A tryptophan set in a loop, between strands and close to a helix, is the landmark of this site on a hydrogenase formation chaperone of the HypC/HybG/HupF family. The binder is an antibody Fv, numbered sequentially along each chain. All structures and outcomes here are computed, and none has been tested by experiment.

Target: MCLAFPARLVELGPDGHEGVVELWGVKRKVSLALVDKSKLIPGRTYVVVHAGFAISILDEEEAKRTLELLDEVLAEARSA

Starting design: VH: QVQLQQSGAELVKPGASVKLSCKASGYNIKTGTMNWVRQRPEQGLEWIGWIQSFFGETQYNEKFKGKATLTTDTSSSTAYMQLSRLTSEDSAVYFCARLNEVDDREYWGQGTLVTVSA VL: DIVMTQSPATLSVTPGDRVSLSCRASQSIGQLLHWYQQKSHESPRLLIKYASQLESGIPSRFSGSGSGSDFTLSINSVEPEDVGVYYCQNYYSTPYTFGAGTKLELK

Co-folded model of the target and the binder:
Amino acid sequence: MCLAFPARLVELGPDGHEGVVELWGVKRKVSLALVDKSKLIPGRTYVVVHAGFAISILDEEEAKRTLELLDEVLAEARSA
Amino acid sequence: QVQLQQSGAELVKPGASVKLSCKASGYNIKTGTMNWVRQRPEQGLEWIGWIQSFFGETQYNEKFKGKATLTTDTSSSTAYMQLSRLTSEDSAVYFCARLNEVDDREYWGQGTLVTVSA
Amino acid sequence: DIVMTQSPATLSVTPGDRVSLSCRASQSIGQLLHWYQQKSHESPRLLIKYASQLESGIPSRFSGSGSGSDFTLSINSVEPEDVGVYYCQNYYSTPYTFGAGTKLELK
């Protein structure tokens, strides 16, 4: 199953078309071709990642809410 | 409240193995990365490695491959580090640490002293 | 492995001083640099993440700057409680190596 997940942008590539994102300590390269690069701040900006692409930019509140929901879902799966 | 509680001090003989624990409370151990750090007496910090349960990944400092083995038990919310073939060079305090991405804070355990003595 | 070189090794200060601690990486690491404080008999505490982002709960007198291979931790007015050892950490690639530390002490 190919799911979208939130991740923090931690580095921009030299030409700005690629970047590195991180979720729970795991870094991944992603394409930034589908997002407004002028809104990307390494170390602060969260994006939604799907199929190797950043597909949208989350503001701080959206990112926090998304991470909370994901954590709750996985906590329930752990208990069951 | 997020807490990392580490197991108590160990006094062991050279050649032995020891398994240190780091119990997480107040968060889901599956959603974070547990890092382990060594601090030998009067010295700085050395990164040992990390383990992440959700993605099934580990990374080790090459210096500690064969020495340290990281595991987790998600049902007990506990991370473990086994240290093998101990020598006096392994005498140190060992810390566990993790970032909680929901509150964007990093938490550290209190450290476990391991003393290797003939 | 990425070597992190910190200077000075020890810094003696008077409360109220503005101080700067240096960290240099053996290669470019972008902004993937963390700063830690360790007080005597305590666990390390994250102060600054990603070179310049203040960790929640850390006093605003702490700040970080730099990118690439040269980084600075600044304390704009040292308090007595700031005594301890300060470490920088490469967060660019494993192993996530630390510098040897700068010991901050009061005169």
């Amino acid at each position: 199953m190919c799911l979208a997940f939130p991740a923090r942008l931690v580095e921009l590539g030299p030409d700005g078309h690629e970047g590195v994102v991180e979720l729970w300590g795991v870094k991944r390269k992603v394409s930034l071709a589908l997002v407004d690069k002028s809104k990307l701040i390494p170390g602060r900006t969260y994006v939604v990642v799907h199929a190797g692409f950043a597909i949208s930019i989350l503001d701080e509140e959206e990112a926090k809410r998304t991470l909370e929901l994901l954590d709750e879902v996985l906590a329930e799966a752990r208990s069951a | 409240q997020v807490q990392l509680q580490q197991s108590g001090a160990e006094l062991v003989k050279p050649g032995a193995s020891v398994k240190l624990s780091c119990k997480a409370s107040g968060y889901n151990i599956k959603t974070g990365t547990m890092n382990w750090v060594r601090q030998r007496p009067e010295q700085g910090l050395e990164w040992i490695g990390w383990i992440q349960s959700f993605f099934g990944e580990t990374q080790y400092n090459e210096k500690f491959k064969g020495k340290a083995t990281l595991t987790t038990d998600t049902s007990s919310s506990t991370a473990y580090m086994q240290l093998s073939r101990l020598t006096s060079e392994d005498s140190a305090v060992y810390f566990c640490a993790r970032l909680n991405e929901v509150d964007d804070r990093e938490y550290w355990g209190q450290g476990t002293l391991v003393t290797v003595s003939a | 492995d990425i070597v992190m070189t910190q200077s000075p090794a020890t810094l003696s200060v008077t409360p109220g001083d503005r101080v700067s601690l240096s960290c240099r990486a053996s290669q470019s690491i972008g902004q993937l640099l963390h700063w830690y404080q360790q007080k005597s008999h305590e666990s390390p505490r994250l102060l600054i993440k990603y070179a310049s982002q203040l960790e929640s709960g850390i006093p605003s007198r702490f700040s970080g700057s730099g990118s690439g291979s040269d980084f600075t931790l600044s304390i704009n007015s040292v308090e007595p409680e700031d005594v301890g050892v300060y470490y920088c950490q490469n967060y660019y690639s494993t192993p996530y190596t630390f510098g040897a530390g700068t010991k901050l002490e009061l005169k």

At the outset, the heavy chain surrounds that tryptophan, W24, and reaches the target's helix around D71. The light chain faces the strand residues R8, V10, E22 and K27.

## Trial 1: Three leucines

Heavy-chain W50->L, F54->L and E101->L alter residues that rest on the target's V26, on W24 and L74, and on W24, respectively. E101 also hydrogen-bonds to the W24 backbone. The variant scores far below the starting design. No reliable binding pose emerges, perhaps because two aromatic surfaces and a hydrogen bond disappear together.

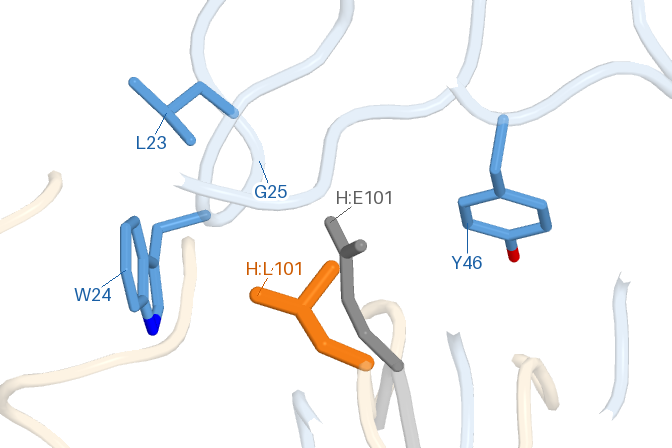
Heavy-chain E101->L near L23, W24, G25 and Y46, with the old side chain gray, the new one orange and target residues blue. Each close-up shows one of several predicted models, with close polar atoms joined by dashes; only those that persist from model to model count as bonds in the text.

## Trial 2: Tyrosine in, tyrosine out

Heavy-chain I29->Q and T31->Y accompany light-chain Y50->Q. I29 has no stable target contact, T31 lies against W24, D71 and L74, and Y50 covers R8, V10 and G43. T31 also hydrogen-bonds to D71, and Y50 to E22. Predicted affinity is much lower. The complex is again too uncertain to read, though crowding at position 31 and lost coverage at 50 are plausible causes.

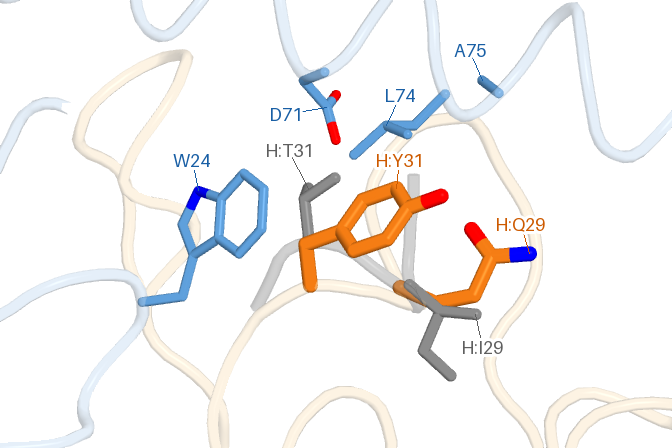
Heavy-chain T31->Y and I29->Q beside the target's W24, D71, L74 and A75.

## Trial 3: Two conservative mutations

Heavy-chain T33->V changes a residue that grazes W24 and G25. Light-chain Q53->N shortens one that touches G43 and R44 and hydrogen-bonds to the G43 backbone. The pair outperforms the starting design in silico and becomes the running best.

V33 sits more firmly on W24 and G25, while N53 keeps the hydrogen bond and the R44 contact. Heavy-chain N28 gains a bond to the D71 backbone, and heavy-chain K30 reaches R78. A snugger fit may explain the gain.

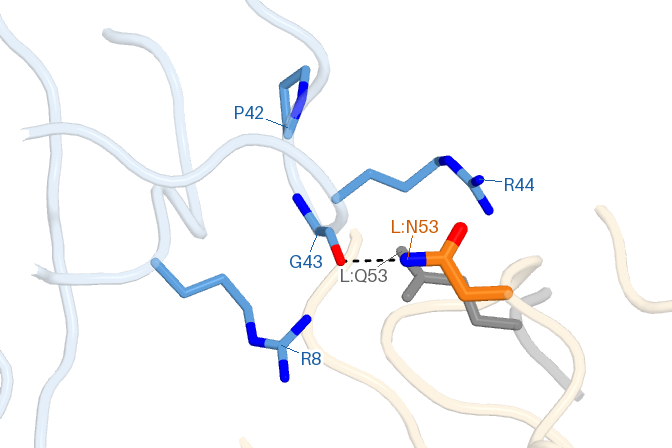
Light-chain Q53->N with the target's R8, P42, G43 and R44.

## Trial 4: Two serines and a tyrosine

The heavy chain receives N28->S, V33->S and N100->Y. N28 contacts the D71 backbone and A75, V33 rests on W24 and G25, and N100 has no lasting partner. This design is superior by the score, and all three mutations carry forward.

Y100 hydrogen-bonds to D71, and heavy-chain W50 and F55 gain contact with G25 and W24. Both serines only brush the target, so the tyrosine, long enough to bring a hydroxyl to the aspartate, is the likeliest contributor.

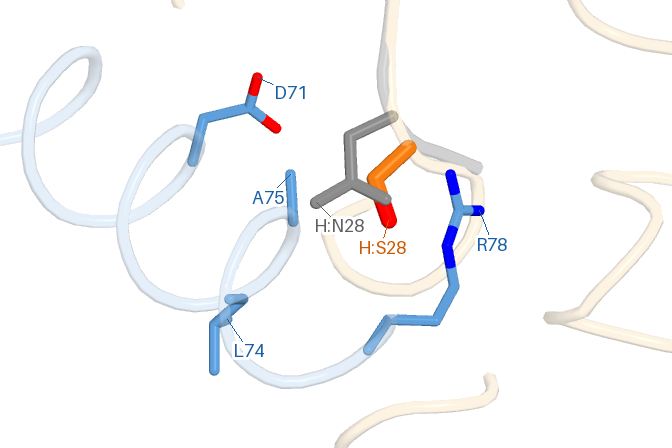
Heavy-chain N28->S beside the target's D71, L74, A75 and R78.

## Trial 5: Glycine, methionine and arginine

Heavy-chain Y27->G and E101->M join light-chain Y92->R. Y27 skims D71, and Y92 skims E11 and K27. E101 touches W24 and L67 and bonds to the W24 backbone. The result is expected to be a stronger binder and takes over as the running best.

M101 nestles among L23, W24, Y46 and L67, a largely nonpolar pocket that should suit a flexible, uncharged chain. R92 forms a salt bridge with E11. G27 still only skims D71, but neighbouring S28 now bonds to it through its backbone. The credit cannot be divided among the three.

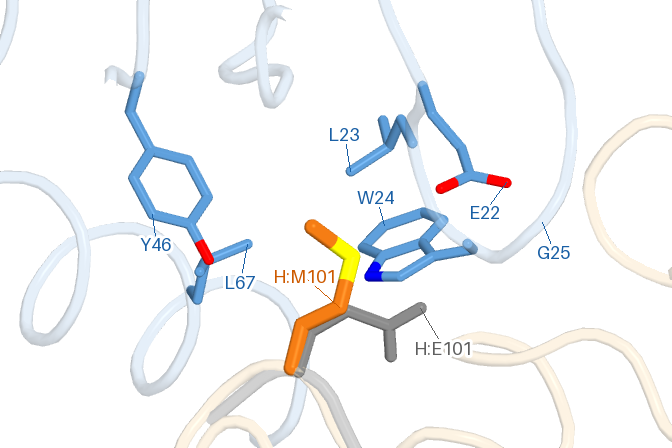
Heavy-chain E101->M among the target's L23, W24, Y46 and L67.

## Trial 6: Redistributing charge

Heavy-chain Y100->R and D104->M are combined with light-chain Y50->Q. Y100 bonds to D71, D104 forms a salt bridge with R8, and Y50 spans R8, V10 and G43 while bonding to E22. The combination badly underperforms the running best in silico.

R100 makes a salt bridge with D71, but M104 merely leans on R8, and Q50 hardly reaches the target. Light-chain N53 also loses its bond to G43. The losses around R8 probably outweigh the new ion pair.

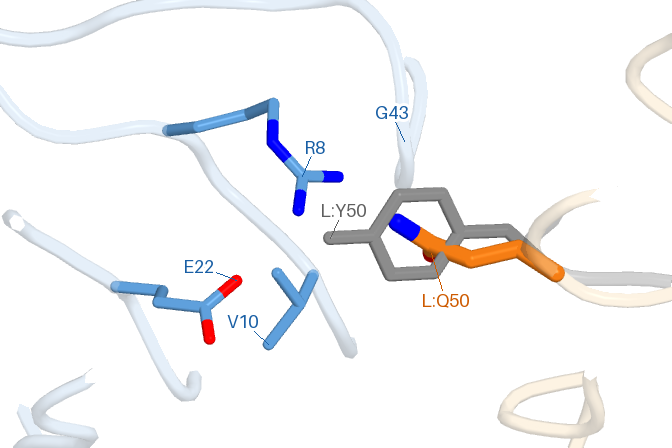
Light-chain Y50->Q opposite the target's R8, V10, E22 and G43.

## Trial 7: Aromatic to aliphatic

Heavy-chain F55->L replaces a ring lying on L23 and V26. Light-chain Y91->V replaces one that touches E22 and K27, bonding to E22 and, through its backbone, to K27. The design scores far below the running best.

L55 retains only V26, and V91 only the backbone bond. Contacts with the target's helix loosen too. The smaller side chains apparently cannot span these surfaces, and valine has no hydroxyl to offer E22.

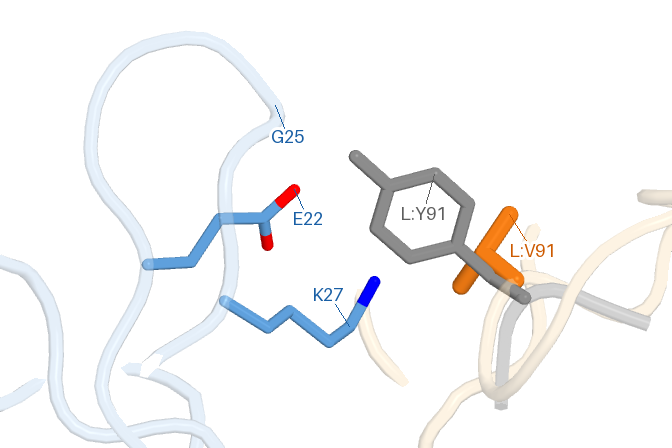
Light-chain Y91->V near the target's E22, G25 and K27.

## Trial 8: Either side of the tryptophan

Heavy-chain S33->L changes a residue whose backbone bonds to that of W24, and heavy-chain M101->Q changes the occupant of the nonpolar pocket. Predicted affinity is lower than for the running best.

L33 touches G25 and V26 but gives up the backbone bond. Q101 bonds to the W24 backbone and keeps L67, yet no longer packs against L23, W24 or Y46. Polar bonding seems a poor exchange for filling this pocket.

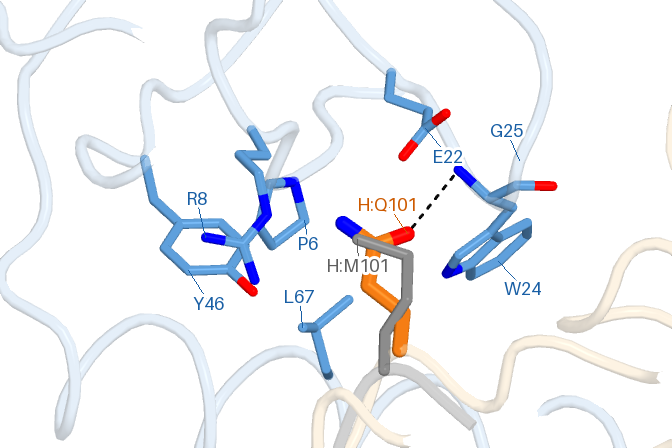
Heavy-chain M101->Q with the target's W24, Y46 and L67.

## Trial 9: Bulkier heavy-chain residues

The heavy-chain mutations are G27->R, Q52->H and Y100->W. G27 lightly touches D71, Q52 lies on W24 and V26, and Y100 bonds to D71. By the score, the variant is markedly inferior.

Neither R27 nor W100 holds a target contact, and H52 keeps only W24. Heavy-chain S28 also lets go of D71 and L74. A weaker grip on the helix is a likely cause, since tryptophan does not reproduce the tyrosine's hydrogen bond.

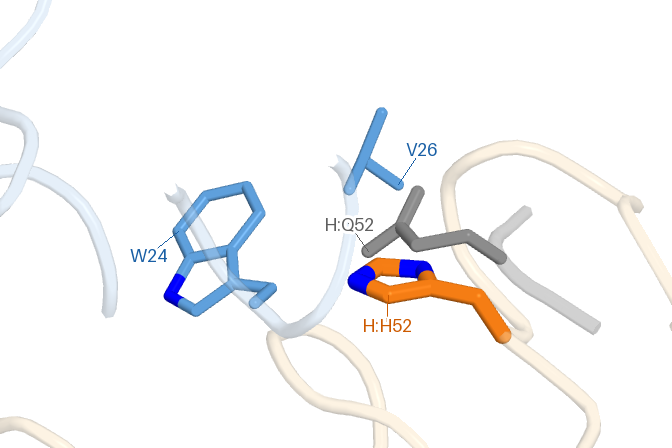
Heavy-chain Q52->H beside the target's W24 and V26.

## Trial 10: Aspartate and asparagine

Heavy-chain T31->D and M101->N alter two neighbours of W24. T31 also touches L74 and bonds to D71, while M101 reaches L23, Y46 and L67. A much weaker binder is expected.

D31 puts negative charge next to D71 and loses L74. N101 bonds to Y46 and the W24 backbone but no longer reaches L23. Repulsion may be what dislodges heavy-chain S28 from the helix, and the added hydrogen bonds do not appear to compensate.

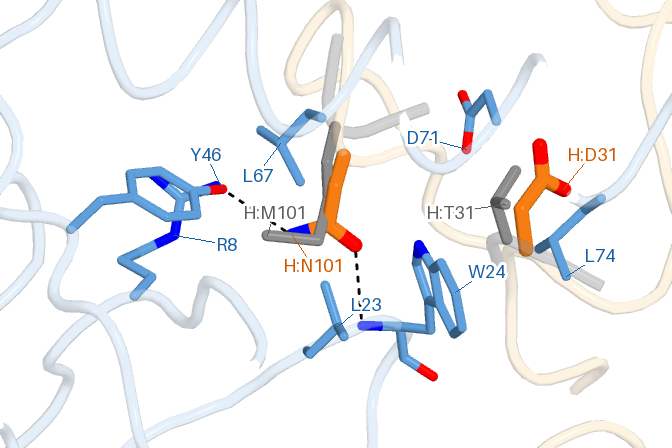
Heavy-chain M101->N and T31->D amid the target's L23, W24, Y46, L67, D71 and L74.

## Trial 11: Larger residues in both first loops

Heavy-chain K30->R and T31->Y come with light-chain L32->F. K30 rests on L74, T31 fits between W24, D71 and L74, and L32 touches V10 and E11. The design falls far below the running best in score.

No dependable pose is obtained. Both designs with tyrosine at heavy-chain 31 end this way, suggesting limited room there, although the mutation is never tested alone.

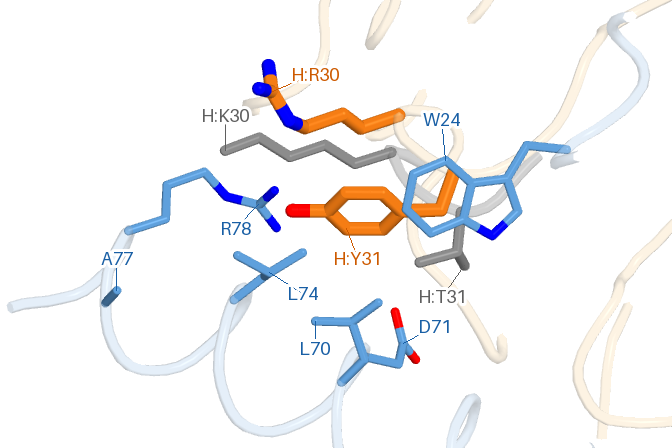
Heavy-chain T31->Y and K30->R near the target's W24, D71, L74 and R78.

## Trial 12: An acid facing R8

Heavy-chain G32->Y is paired with light-chain Y50->D and S52->N. G32 grazes W24, Y50 covers the patch around R8 and V10, and S52 makes no regular contact. This variant underperforms the running best in silico.

Y32 and N52 add no contacts. D50 forms a salt bridge with R8, but heavy-chain D104 loses its own. One ion pair thus seems to replace another, while the tyrosine's packing and its bond to E22 are forfeited.

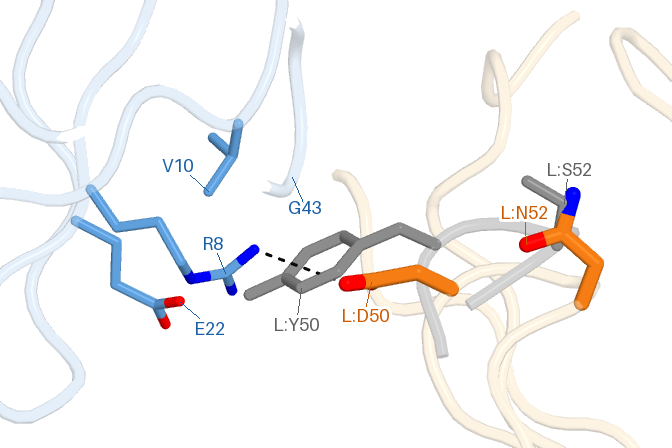
Light-chain Y50->D and S52->N with the target's R8, V10, E22 and G43.

## Trial 13: The neighbours of V10

Light-chain L32->F and Y50->N change two residues that share V10. L32 also touches E11, and Y50 extends to R8, E22 and G43. Predicted affinity is far lower.

F32 keeps only V10, and N50 falls out of contact. Heavy-chain S33 and M101 lose their links to W24 and L67, respectively, which hints that these light-chain residues help position the whole Fv.

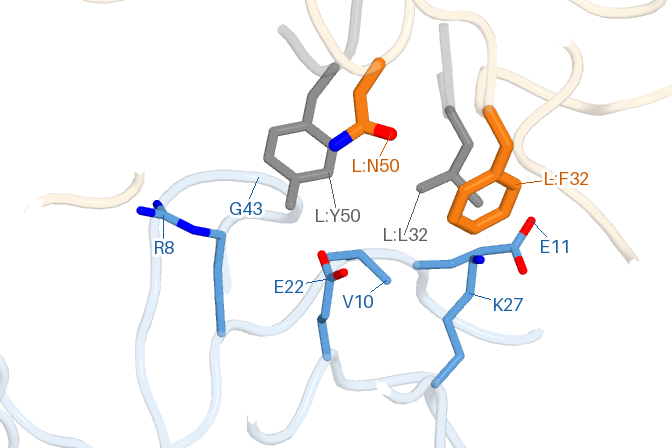
Light-chain L32->F and Y50->N facing the target's R8, V10, E11 and E22.

## Trial 14: Valine and glutamine

Heavy-chain S28->V accompanies light-chain Y50->Q. S28 touches L74 and A75 and bonds through its backbone to D71, while Y50 lies over R8, V10 and G43 and bonds to E22. The pair is inferior to the running best by the score.

V28 preserves the packing but not the bond. Q50 again makes only glancing contact, and light-chain N53 releases G43. Glutamine is polar, but presumably cannot substitute for a broad ring.

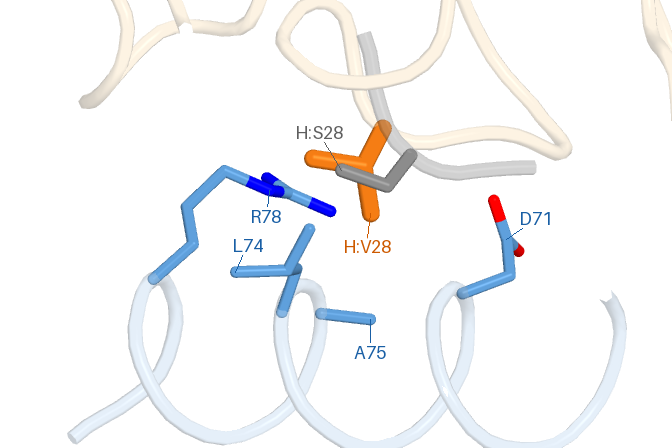
Heavy-chain S28->V beside the target's D71, L74, A75 and R78.

## Trial 15: Nonpolar residues in CDR-H3

Heavy-chain Y100->F removes the hydroxyl that bonds to D71, and heavy-chain D104->I removes the charge that pairs with R8. The design is expected to be a far weaker binder.

F100 has no persistent contact, and I104 only brushes R8, Y46 and L67. These charged target residues appear to need polar partners, though the two losses cannot be weighed separately.

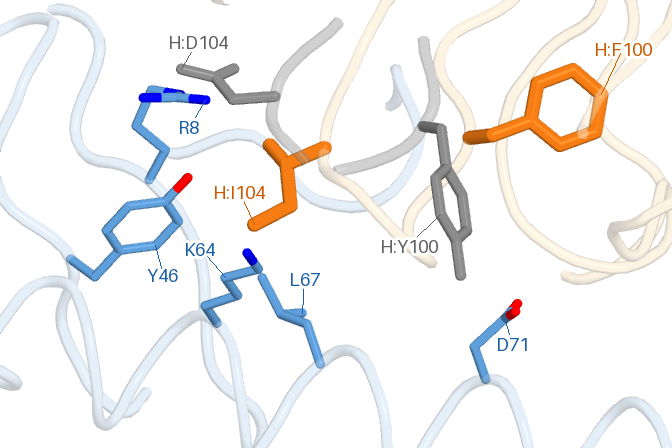
Heavy-chain D104->I and Y100->F with the target's R8, Y46, L67 and D71.

## Trial 16: Alanine and tyrosine

Light-chain Y50->A strips the ring from the R8 and V10 patch, and light-chain R92->Y replaces the salt-bridge partner of E11. The variant scores far below the running best.

A50 makes no stable contact, and Y92 offers only a backbone bond to K27. Light-chain L32 loses V10, and heavy-chain backbone bonds to D71 and W24 vanish. Removing both light-chain supports probably lets the Fv shift.

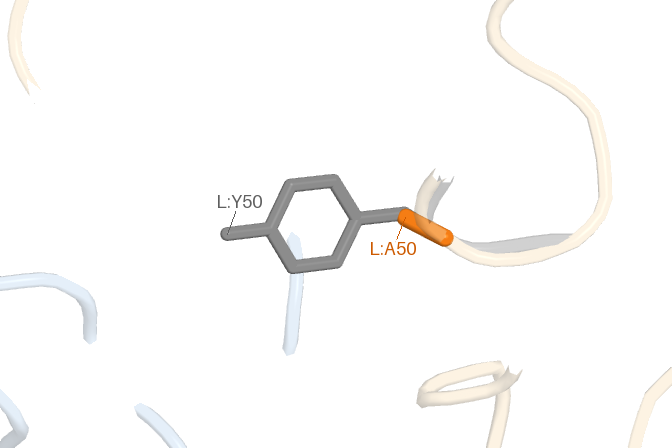
Light-chain Y50->A, with the old binder laid onto the new pose and no target residue close enough to be drawn.

## Trial 17: Phenylalanine and two isoleucines

Heavy-chain S28->F and G32->I are made with light-chain L32->I. S28 contacts D71, L74 and A75, G32 skims W24, and L32 touches V10 and E11. In silico, the design underperforms by a wide margin.

F28 reaches R78 but loses the bond to D71. Heavy-chain I32 finds no partner, and light-chain I32 keeps only E11. Heavy-chain S33 and Y100 lose their hydrogen bonds as well, suggesting that the added bulk displaces the loops.

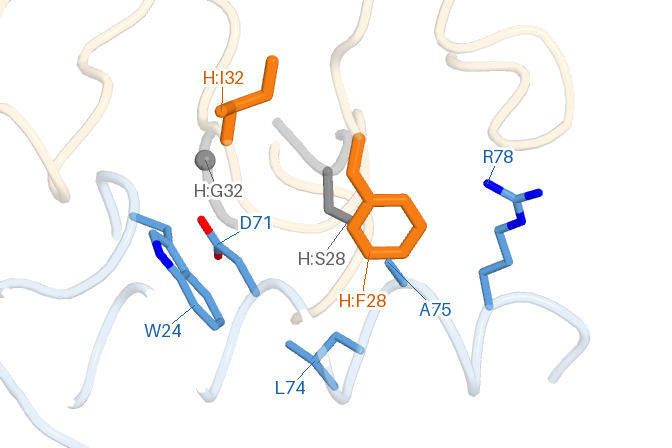
Heavy-chain S28->F and G32->I near the target's W24, D71, L74, A75 and R78.

## What the target asks of a binder

The best design overall comes from trial 5. It scores far above the start and has a confidently predicted interface. It carries heavy-chain Y27->G, N28->S, T33->S, N100->Y and E101->M, with light-chain Q53->N and Y92->R.

Final design: VH: QVQLQQSGAELVKPGASVKLSCKASGGSIKTGSMNWVRQRPEQGLEWIGWIQSFFGETQYNEKFKGKATLTTDTSSSTAYMQLSRLTSEDSAVYFCARLYMVDDREYWGQGTLVTVSA VL: DIVMTQSPATLSVTPGDRVSLSCRASQSIGQLLHWYQQKSHESPRLLIKYASNLESGIPSRFSGSGSGSDFTLSINSVEPEDVGVYYCQNYRSTPYTFGAGTKLELK

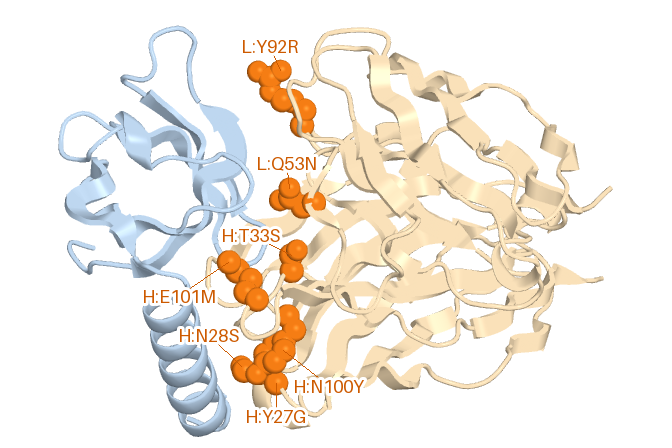
The final complex, with the target pale blue, the binder pale orange and side chains that differ from the start as orange spheres.

Because mutations always come in groups, preferences at single positions remain inferences. On the heavy chain, the predictions favor aromatic residues at 50, 54 and 55 over the patch formed by W24, V26 and L74, and methionine at 101 in the adjoining pocket. They favor small residues at 28 and 31 to 33, uncharged hydroxyls at 31 and 100 for D71, and an acid at 104 for R8.

On the light chain, they favor tyrosines at 50 and 91, which combine broad packing with hydrogen bonds to E22. Leucine at 32 suits V10, asparagine at 53 suits G43 and R44, and arginine at 92 complements E11.

The predictions argue against crowding CDR-H1, placing an acid beside D71, putting polar residues in the pocket, or trading a well-seated tyrosine for a lone salt bridge.